# Side-chain swaps in an antibody Fv against an OsmC family peroxiredoxin

A helical surface that mixes lysines and arginines with acidic and hydrophobic side chains poses a chemical problem: a binder must cover the nonpolar patches without burying unpaired charges. The site examined here, on an OsmC family peroxiredoxin from Acidobacteriota, was such a surface.

Target sequence: MSEEHRFTVASSWDPRERQGELRNGDGSFAAPFSGAPSLGGRKGVVNPEELLLSALEACFVQTWAIFLAKLRVPIESPVLEGRCELEKDPAGGYRFSSFELFPHVPKALLDERAEDVEKTLELAERYCIVSKALRGEGRTITVTPVPV

Starting Fv: VH: EVQLQESGPSLVKPSQTLSLTCSVTGDSISSGVWSWIRKFPGNKLEYMGYIEGNGPIYYHPSLKSRISITRDTSKNQYYLQLNSVTTEDTATYYCARGIEDYWGQGTSVTVSS VL: DIVLTQSPATLSVTPGDSVSLSCRASQSIEEDLHWYQQKSHESPRLLIKYASDRNSGIPSRFSGSGSGTDFTLSINSVETEDFGMYFCQQDDIYSTTFGGGTKLEIK

Predicted complex (target, then binder):
Amino acid sequence: MSEEHRFTVASSWDPRERQGELRNGDGSFAAPFSGAPSLGGRKGVVNPEELLLSALEACFVQTWAIFLAKLRVPIESPVLEGRCELEKDPAGGYRFSSFELFPHVPKALLDERAEDVEKTLELAERYCIVSKALRGEGRTITVTPVPV
Amino acid sequence: EVQLQESGPSLVKPSQTLSLTCSVTGDSISSGVWSWIRKFPGNKLEYMGYIEGNGPIYYHPSLKSRISITRDTSKNQYYLQLNSVTTEDTATYYCARGIEDYWGQGTSVTVSS
Amino acid sequence: DIVLTQSPATLSVTPGDSVSLSCRASQSIEEDLHWYQQKSHESPRLLIKYASDRNSGIPSRFSGSGSGTDFTLSINSVETEDFGMYFCQQDDIYSTTFGGGTKLEIK
């Protein structure tokens, strides 16, 4: 195993503004954030639910690109949309209940190469590290291709 | 039909750099996966690394300090460089399209003084 | 690292026999395993991908089965052109390895 699989992020919070800032170790990522507006946070900045969904999106679409290339499915610039939902947590507050991913697949490929497309999506989900971390009791991750 | 052809020296001295070219016809290397694989005396196969067309490059961890794979899509060629070779690098070198459904003929490389 | 163990190392048969070649993975790889044939003085040829999917142009006498850790390549009624080496390969974006091979030879 490579010894360089460590990642760091730092955050700060300003209670007056109800807003914080995230920053990764090498400075390539920095973003303001707040809670979701539906949960009392500020509009116009990213929230933790969207950050987690974004991690899933980025991981899945990169992994999917690898298998599109390996199986020679001709989607050169793969596009993925996603959705996540919360539910009330019996222990209090909210928890994630589902993650849904919607890869865009040209209709011709769905008609002519359905098995290959499905295989690329299965492999993407299997090798997506974030998907593995999010899978657990009561949570679902589904992948539904969307014809384009 | 897709064809791959390896070219380069058949004899390389220890401590030198082995440089090989894979020339591809019948398909574009700008998409798909394109790999280098070698077969040692005794029939042992080793996957050396690959390029996703315009994307990232993967190297086998045991070779990472010595290997470089590059491409020139305008020539439809990709390249292997292996630095600081020893006699243990003597092998037949193949280029292949992944999942390795098309292979070159292979080029025999001997590392000897 | 995942180790693929192929058995037997050598299998001697008469044309017309049916045979099975084994590949065992040191940990589960689900169905992410491919089979190759390599005849003397030729490049490898992909036979089976993802444990059971026959590659285009491969005769139907070749079939693959298995998942998890135990995989089998079957050749129904071996023909004279089938003699040579057979390799399994585990295909993973983080690690890709080959088995040590099985030699199929005429008895």
């Amino acid at each position: 195993m490579s010894e360089e699989h460590r990642f760091t992020v730092a955050s700060s919070w300003d209670p007056r503004e109800r807003q914080g800032e995230l920053r990764n170790g090498d400075g390539s990522f920095a973003a303001p954030f707040s809670g979701a507006p539906s949960l009392g946070g500020r509009k116009g900045v990213v929230n933790p639910e969207e950050l987690l969904l974004s991690a899933l999106e980025a991981c899945f679409v990169q992994t999917w690109a690898i298998f599109l290339a390996k199986l020679r499915v001709p989607i050169e610039s793969p596009v993925l949309e996603g959705r996540c939902e919360l539910e009330k947590d019996p222990a209090g507050g909210y928890r994630f209940s589902s993650f849904e991913l919607f890869p865009h697949v040209p209709k011709a490929l769905l008609d002519e190469r359905a098995e290959d497309v499905e295989k690329t999506l299965e492999l993407a989900e299997r090798y997506c590290i974030v998907s593995k971390a999010l899978r657990g009791e009561g949570r679902t991750i589904t992948v539904t291709p969307v014809p384009v | 039909e897709v064809q791959l052809q390896e070219s380069g020296p058949s004899l390389v001295k220890p401590s030198q750099t082995l440089s090989l070219t894979c020339s591809v016809t019948g398909d574009s290397i700008s998409s798909g996966v394109w790999s280098w694989i070698r077969k040692f005396p005794g029939n042992k196969l080793e996957y050396m690394g690959y390029i996703e067309g315009n994307g990232p490059i993967y190297y086998h961890p045991s070779l990472k300090s010595r290997i470089s794979i590059t491409r020139d899509t305008s020539k439809n060629q990709y390249y292997l460089q292996l630095n600081s070779v020893t006699t243990e690098d003597t092998a037949t070198y193949y280029c292949a399209r992944g999942i390795e459904d098309y292979w070159g003929q292979g080029t025999s490389v001997t590392v000897s003084s | 690292d995942i180790v693929l163990t192929q058995s037997p190392a050598t299998l001697s048969v008469t044309p017309g026999d049916s045979v099975s070649l084994s590949c065992r993975a040191s940990q589960s790889i689900e169905e992410d395993l491919h089979w190759y044939q390599q005849k003397s003085h030729e490049s490898p040829r992909l036979l089976i991908k993802y444990a059971s999917d026959r590659n285009s142009g491969i005769p139907s006498r070749f079939s693959g089965s298995g998942s998890g850790t135990d995989f089998t390549l079957s050749i129904n009624s071996v023909e004279t052109e089938d003699f040579g080496m057979y390799f399994c390969q585990q295909d993973d974006i983080y690690s890709t390895t080959f088995g040590g091979g099985t030699k199929l030879e005429i008895k």

All structures were computed, and every binding outcome was inferred from them rather than measured. Binder residues carry the prefix VH or VL and are numbered sequentially along each chain; unprefixed residues belong to the target. Each design was made from the best one so far, called the reference, and compared with it.

## The VH face and CDR-L3

Design 1 introduced VH S31Y/VL D53T, in CDR-H1 and CDR-L2, where neither original residue had a steady target contact. Its predicted binding outperformed the starting Fv, and it became the reference. VH Y31 hydrogen-bonded to the backbone of L68 and V73 and lay against A69, R72, V73, P74 and E76. VL T53 made no lasting contact, and VL E31 lost a salt bridge to R126. The tyrosine's reach into the target loop offered a plausible explanation, although neither swap was tested alone.

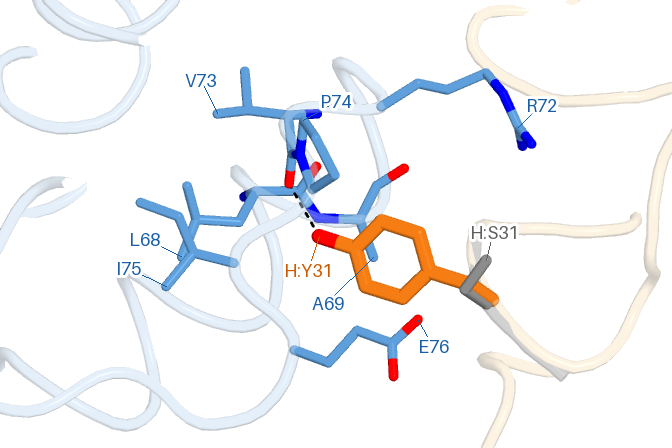
VH S31Y beside L68, A69 and the R72–E76 loop, with the old side chain in gray, the new one in orange and target residues in blue. The close-ups each come from a single predicted structure, whose polar contacts are dashed; the discussion ignores those that don't recur across predictions.

Design 2 combined VH G98D/VL D92M. The CDR-H3 glycine had grazed K70 and R72, while the CDR-L3 aspartate had rested on Y127. When these swaps were made, predicted binding fell sharply. The complex could not be modelled with confidence, so no contacts were available to explain the loss. CDR-H3 may have needed glycine's small size or flexibility, but either swap could have been responsible.

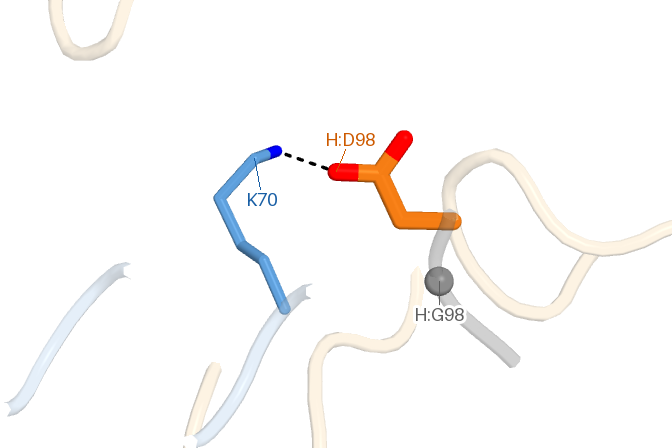
VH G98D with target residue K70.

Design 3 carried VH E52D/VL Y94N. The CDR-H2 glutamate had packed against A69, and the CDR-L3 tyrosine had only brushed Y127 and I129. This variant was predicted to engage the target about as strongly as the reference, which was retained. Neither new residue held a steady contact, and VL E30 lost its salt bridge to R126, suggesting that these interactions together contributed little in this setting.

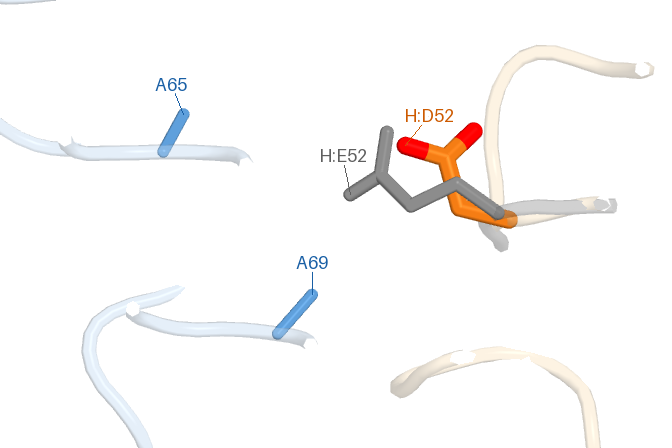
VH E52D with target residues A65 and A69.

## CDR-H2 and CDR-L1 along the helices

Design 4 introduced VH E52Y/VL E31D. VH E52 had touched A69, while VL E31, in CDR-L1, had formed a salt bridge with K119. The variant surpassed the reference in predicted binding, and both swaps were carried forward. VH Y52 covered A65, I66 and A69, and VL D31 paired with both K119 and R126, despite lying near the like-charged E122. Elsewhere, VH Y31 gained a hydrogen bond to the I75 backbone, VH I57 reached I66, and VL I93 reached T63. Broader nonpolar packing and a better-placed carboxylate could both have helped.

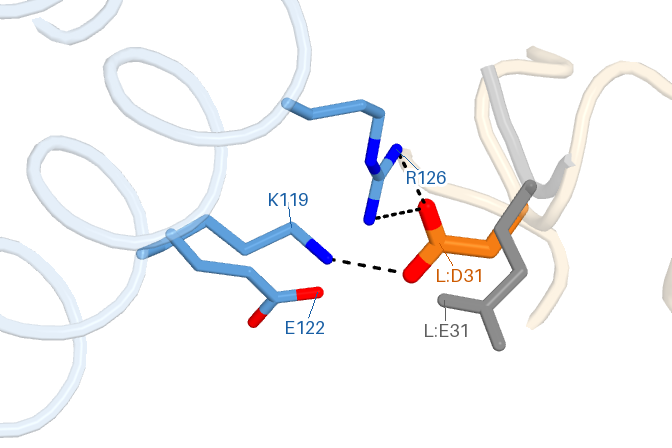
VL E31D with target residues K119, E122 and R126.

## Around K70 and the R72 loop

Design 5 made the swaps VH Y31A/VH R97K. The tyrosine had hydrogen-bonded to the backbone of L68, A69, V73 and I75 while packing along the loop. The CDR-H3 arginine had lain against the similarly charged R72. With these swaps, predicted binding dropped steeply. VH A31 touched only E76, while VH K97 stayed on R72, joined by VH Y102, and VL I93 left Y127. Because lysine preserved both charge and contact, removal of the tyrosine's ring and hydroxyl was the likelier cause.

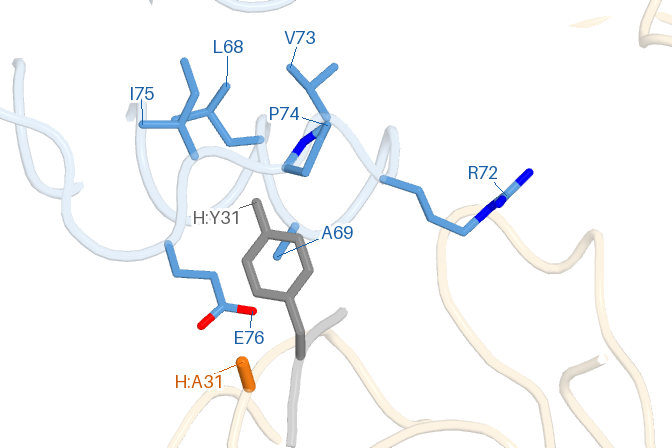
VH Y31A with target residues L68, A69 and R72–E76.

Design 6, VH Y31G/VL D91L, replaced the same loop-binding tyrosine and a CDR-L3 aspartate that had formed a salt bridge with K70. In the model, it engaged the target far less strongly than the reference. VH G31 had no stable contact, and VL L91 lay against K70 without offsetting its charge. VL D32 also lost its salt bridge to R126, and VL I93 its packing on Y127. Losing the loop contacts and the charge pairs probably both mattered.

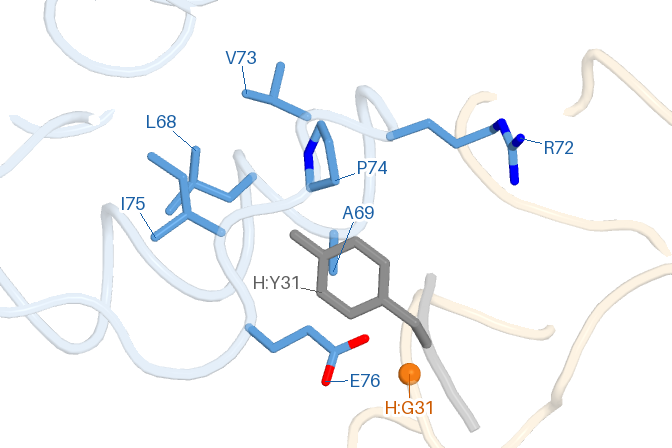
VH Y31G with target residues L68, A69 and R72–E76.

Design 7 carried VH R97Y/VL T96S. The arginine had sat against R72, whereas the CDR-L3 threonine had no regular partner on the target. Predicted binding roughly paralleled the reference, and the swaps were not adopted. VH Y97 and VH Y102 both packed against R72, while VL S96 stayed clear of the target. Any relief of charge repulsion may have been offset by lost packing between VH Y31 and V73 and between VL I93 and Y127.

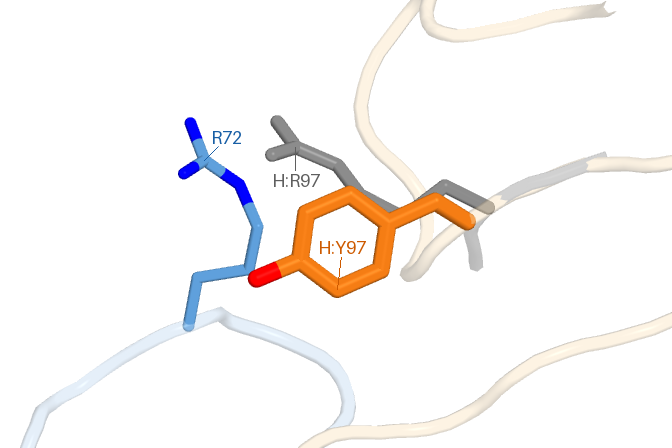
VH R97Y with target residue R72.

## The A65–A69 patch and the K119–R126 helix face

Design 8 combined VH G32M/VH Y52M/VL E30Y. The CDR-H1 glycine had skimmed A69 and R72, the tyrosine had covered A65, I66 and A69, and the CDR-L1 glutamate had formed a salt bridge with R126. Making these swaps greatly lowered predicted binding. VH M32 packed against A69 and R72, VH M52 kept I66 and A69 but not A65, and VL Y30 touched R126 without a charge pair. VH Y31 lost its packing on A69 and its hydrogen bonds to L68 and V73, perhaps displaced by its bulkier neighbor. The individual effects could not be separated.

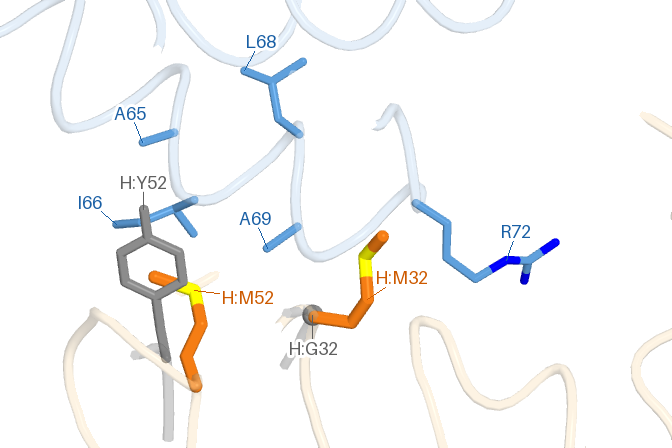
VH G32M/VH Y52M with target residues A65, I66, L68, A69 and R72.

Design 9, VH G32A/VL D31Y, changed that glycine near A69 and R72 along with the aspartate bridging K119 and R126. It was predicted to engage the target much more weakly than the reference. VH A32 scarcely reached A69, while VL Y31 traded the salt bridges for packing on K119 and a hydrogen bond to E122. VH Y31 lost its V73 packing and I75 hydrogen bond, and VH V33 left A69. The missing charge was a plausible cause, and even an added methyl group may have disturbed CDR-H1.

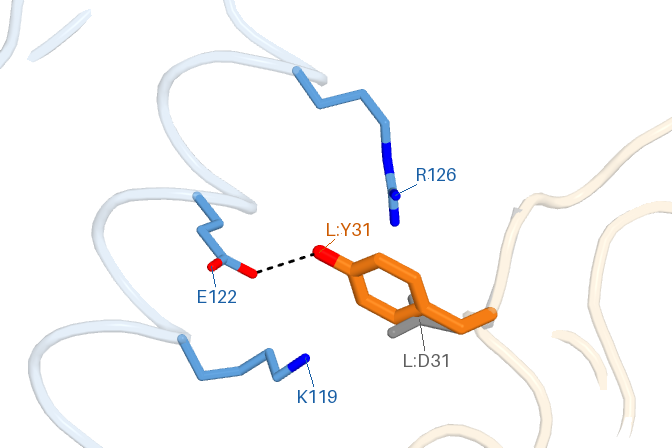
VL D31Y with target residues K119, E122 and R126.

Design 10 introduced VH D27Q/VH Y52L. The CDR-H1 aspartate had formed a salt bridge with R72, and the tyrosine had spanned A65, I66 and A69. Its computed binding underperformed the reference by a wide margin. VH Q27 had no steady contact, and VH L52 only grazed I66 and A69. Packing of VH Y50 on K70 and VH I57 on I66 also disappeared. Leucine seemed to cover the patch less well than tyrosine, although the lost salt bridge may have mattered as much.

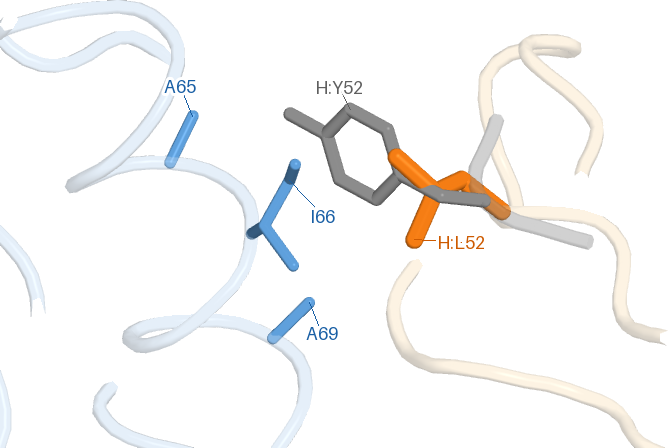
VH Y52L with target residues A65, I66 and A69.

## CDR-H3 and the VL face

Design 11 carried VH R97Y/VH E100P/VL T96S. Of the original residues, only the arginine had a steady contact, with R72. When these swaps were made, predicted binding rose, and the design became the reference. VH Y97 and VH Y102 packed against R72, while VH P100 and VL S96 held no target contact. VH Y50 and VH I99 lost packing on K70, as did VH I57 on I66. Only VH E100P distinguished this design from design 7, so it made the difference in this background. The contacts did not explain why; proline may have stiffened CDR-H3 in a suitable shape.

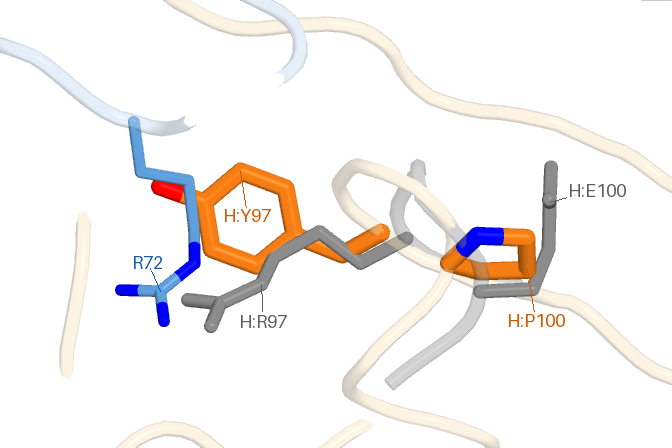
VH R97Y/VH E100P with target residue R72.

Design 12 combined VH I99W/VL D32N/VL Y50I. The isoleucine had lightly touched K70 and L71, and the CDR-L1 aspartate had paired with R126 and hydrogen-bonded to Y127. The CDR-L2 tyrosine had rested on L71, K119 and L123. The variant's modelled engagement was far weaker than that of the reference. VH W99 packed against L71 and L123 and made a main-chain hydrogen bond with K70. VL N32 kept Y127 but lost the salt bridge, and VL I50 retained only K119. The tryptophan's added contacts apparently could not compensate for the VL losses.

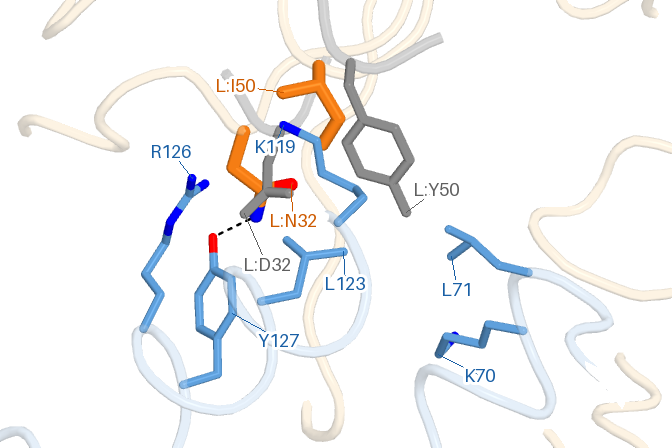
VL D32N/VL Y50I with target residues K70, L71, K119, L123, R126 and Y127.

Design 13 introduced VL Y50S/VL D91P/VL I93S. The tyrosine had contacted L71, K119 and L123, the aspartate had paired with K70, and the isoleucine had packed against T63, I66 and F67. Predicted binding fell far short of the reference. No reliable bound arrangement emerged, leaving the cause uncertain. Reduced nonpolar surface, the missing charge or a proline-distorted CDR-L3 could each have contributed.

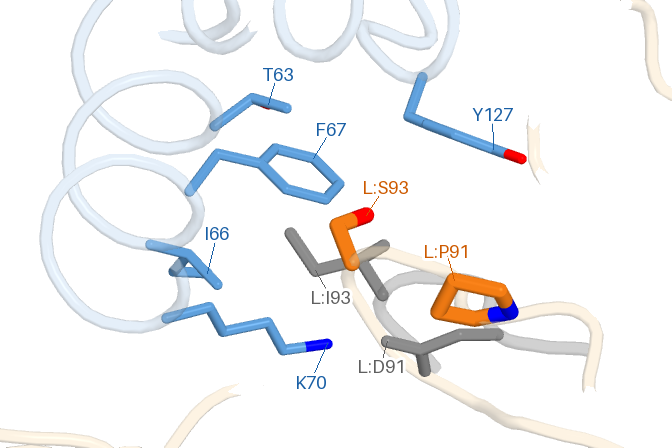
VL D91P/VL I93S with target residues T63, I66, F67, K70 and Y127.

## CDR-H1 and CDR-L1

Design 14 carried VH Y31N/VL E30G. The tyrosine had bonded to the backbone of L68, A69, V73 and I75 and packed against A69 and E76, while the glutamate had paired with R126. With these swaps, predicted binding went down. Neither replacement kept a steady contact, and VL I93 lost T63. Asparagine can form hydrogen bonds but was probably too short here, and the lost salt bridge may have added to the decline.

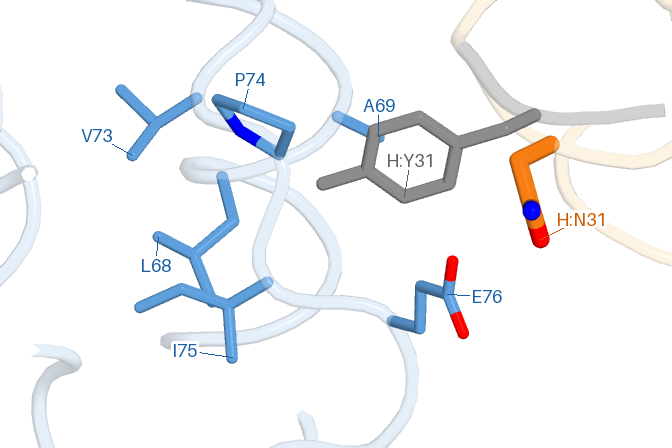
VH Y31N with target residues L68, A69 and V73–E76.

## The interface as a whole

Design 11 was the best overall, with a confidently modelled interface and far better predicted binding than the starting Fv. It had accumulated VH S31Y/E52Y/R97Y/E100P and VL E31D/D53T/T96S.

Final sequence: VH: EVQLQESGPSLVKPSQTLSLTCSVTGDSISYGVWSWIRKFPGNKLEYMGYIYGNGPIYYHPSLKSRISITRDTSKNQYYLQLNSVTTEDTATYYCAYGIPDYWGQGTSVTVSS VL: DIVLTQSPATLSVTPGDSVSLSCRASQSIEDDLHWYQQKSHESPRLLIKYASTRNSGIPSRFSGSGSGTDFTLSINSVETEDFGMYFCQQDDIYSSTFGGGTKLEIK

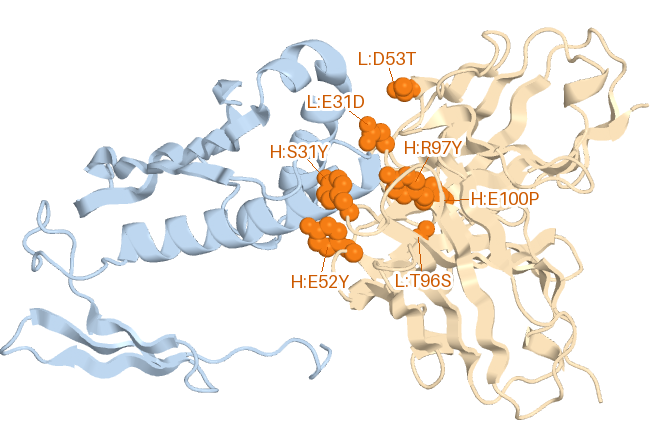
The final complex, with the target in pale blue, the binder in pale orange and side chains that differ from the start as orange spheres.

On VH, the predictions favored tyrosine at position 31, reaching the target backbone between L68 and I75, and at position 52, covering A65, I66 and A69. R72 was met by the rings of VH Y97 and VH Y102 and a salt bridge from VH D101, although VH R97Y accompanied a gain only alongside VH P100. On VL, they favored carboxylates at positions 30, 31, 32 and 91 to pair with R126, K119 and K70, with VL Y50 and VL I93 covering nonpolar helix surfaces.

The predictions disfavored designs that shortened VH Y31, enlarged VH G32 or VH G98, neutralized the salt-bridging acids, or trimmed VL Y50 or VL I93. Because every swap came with others, these preferences applied more firmly to combinations than to single residues.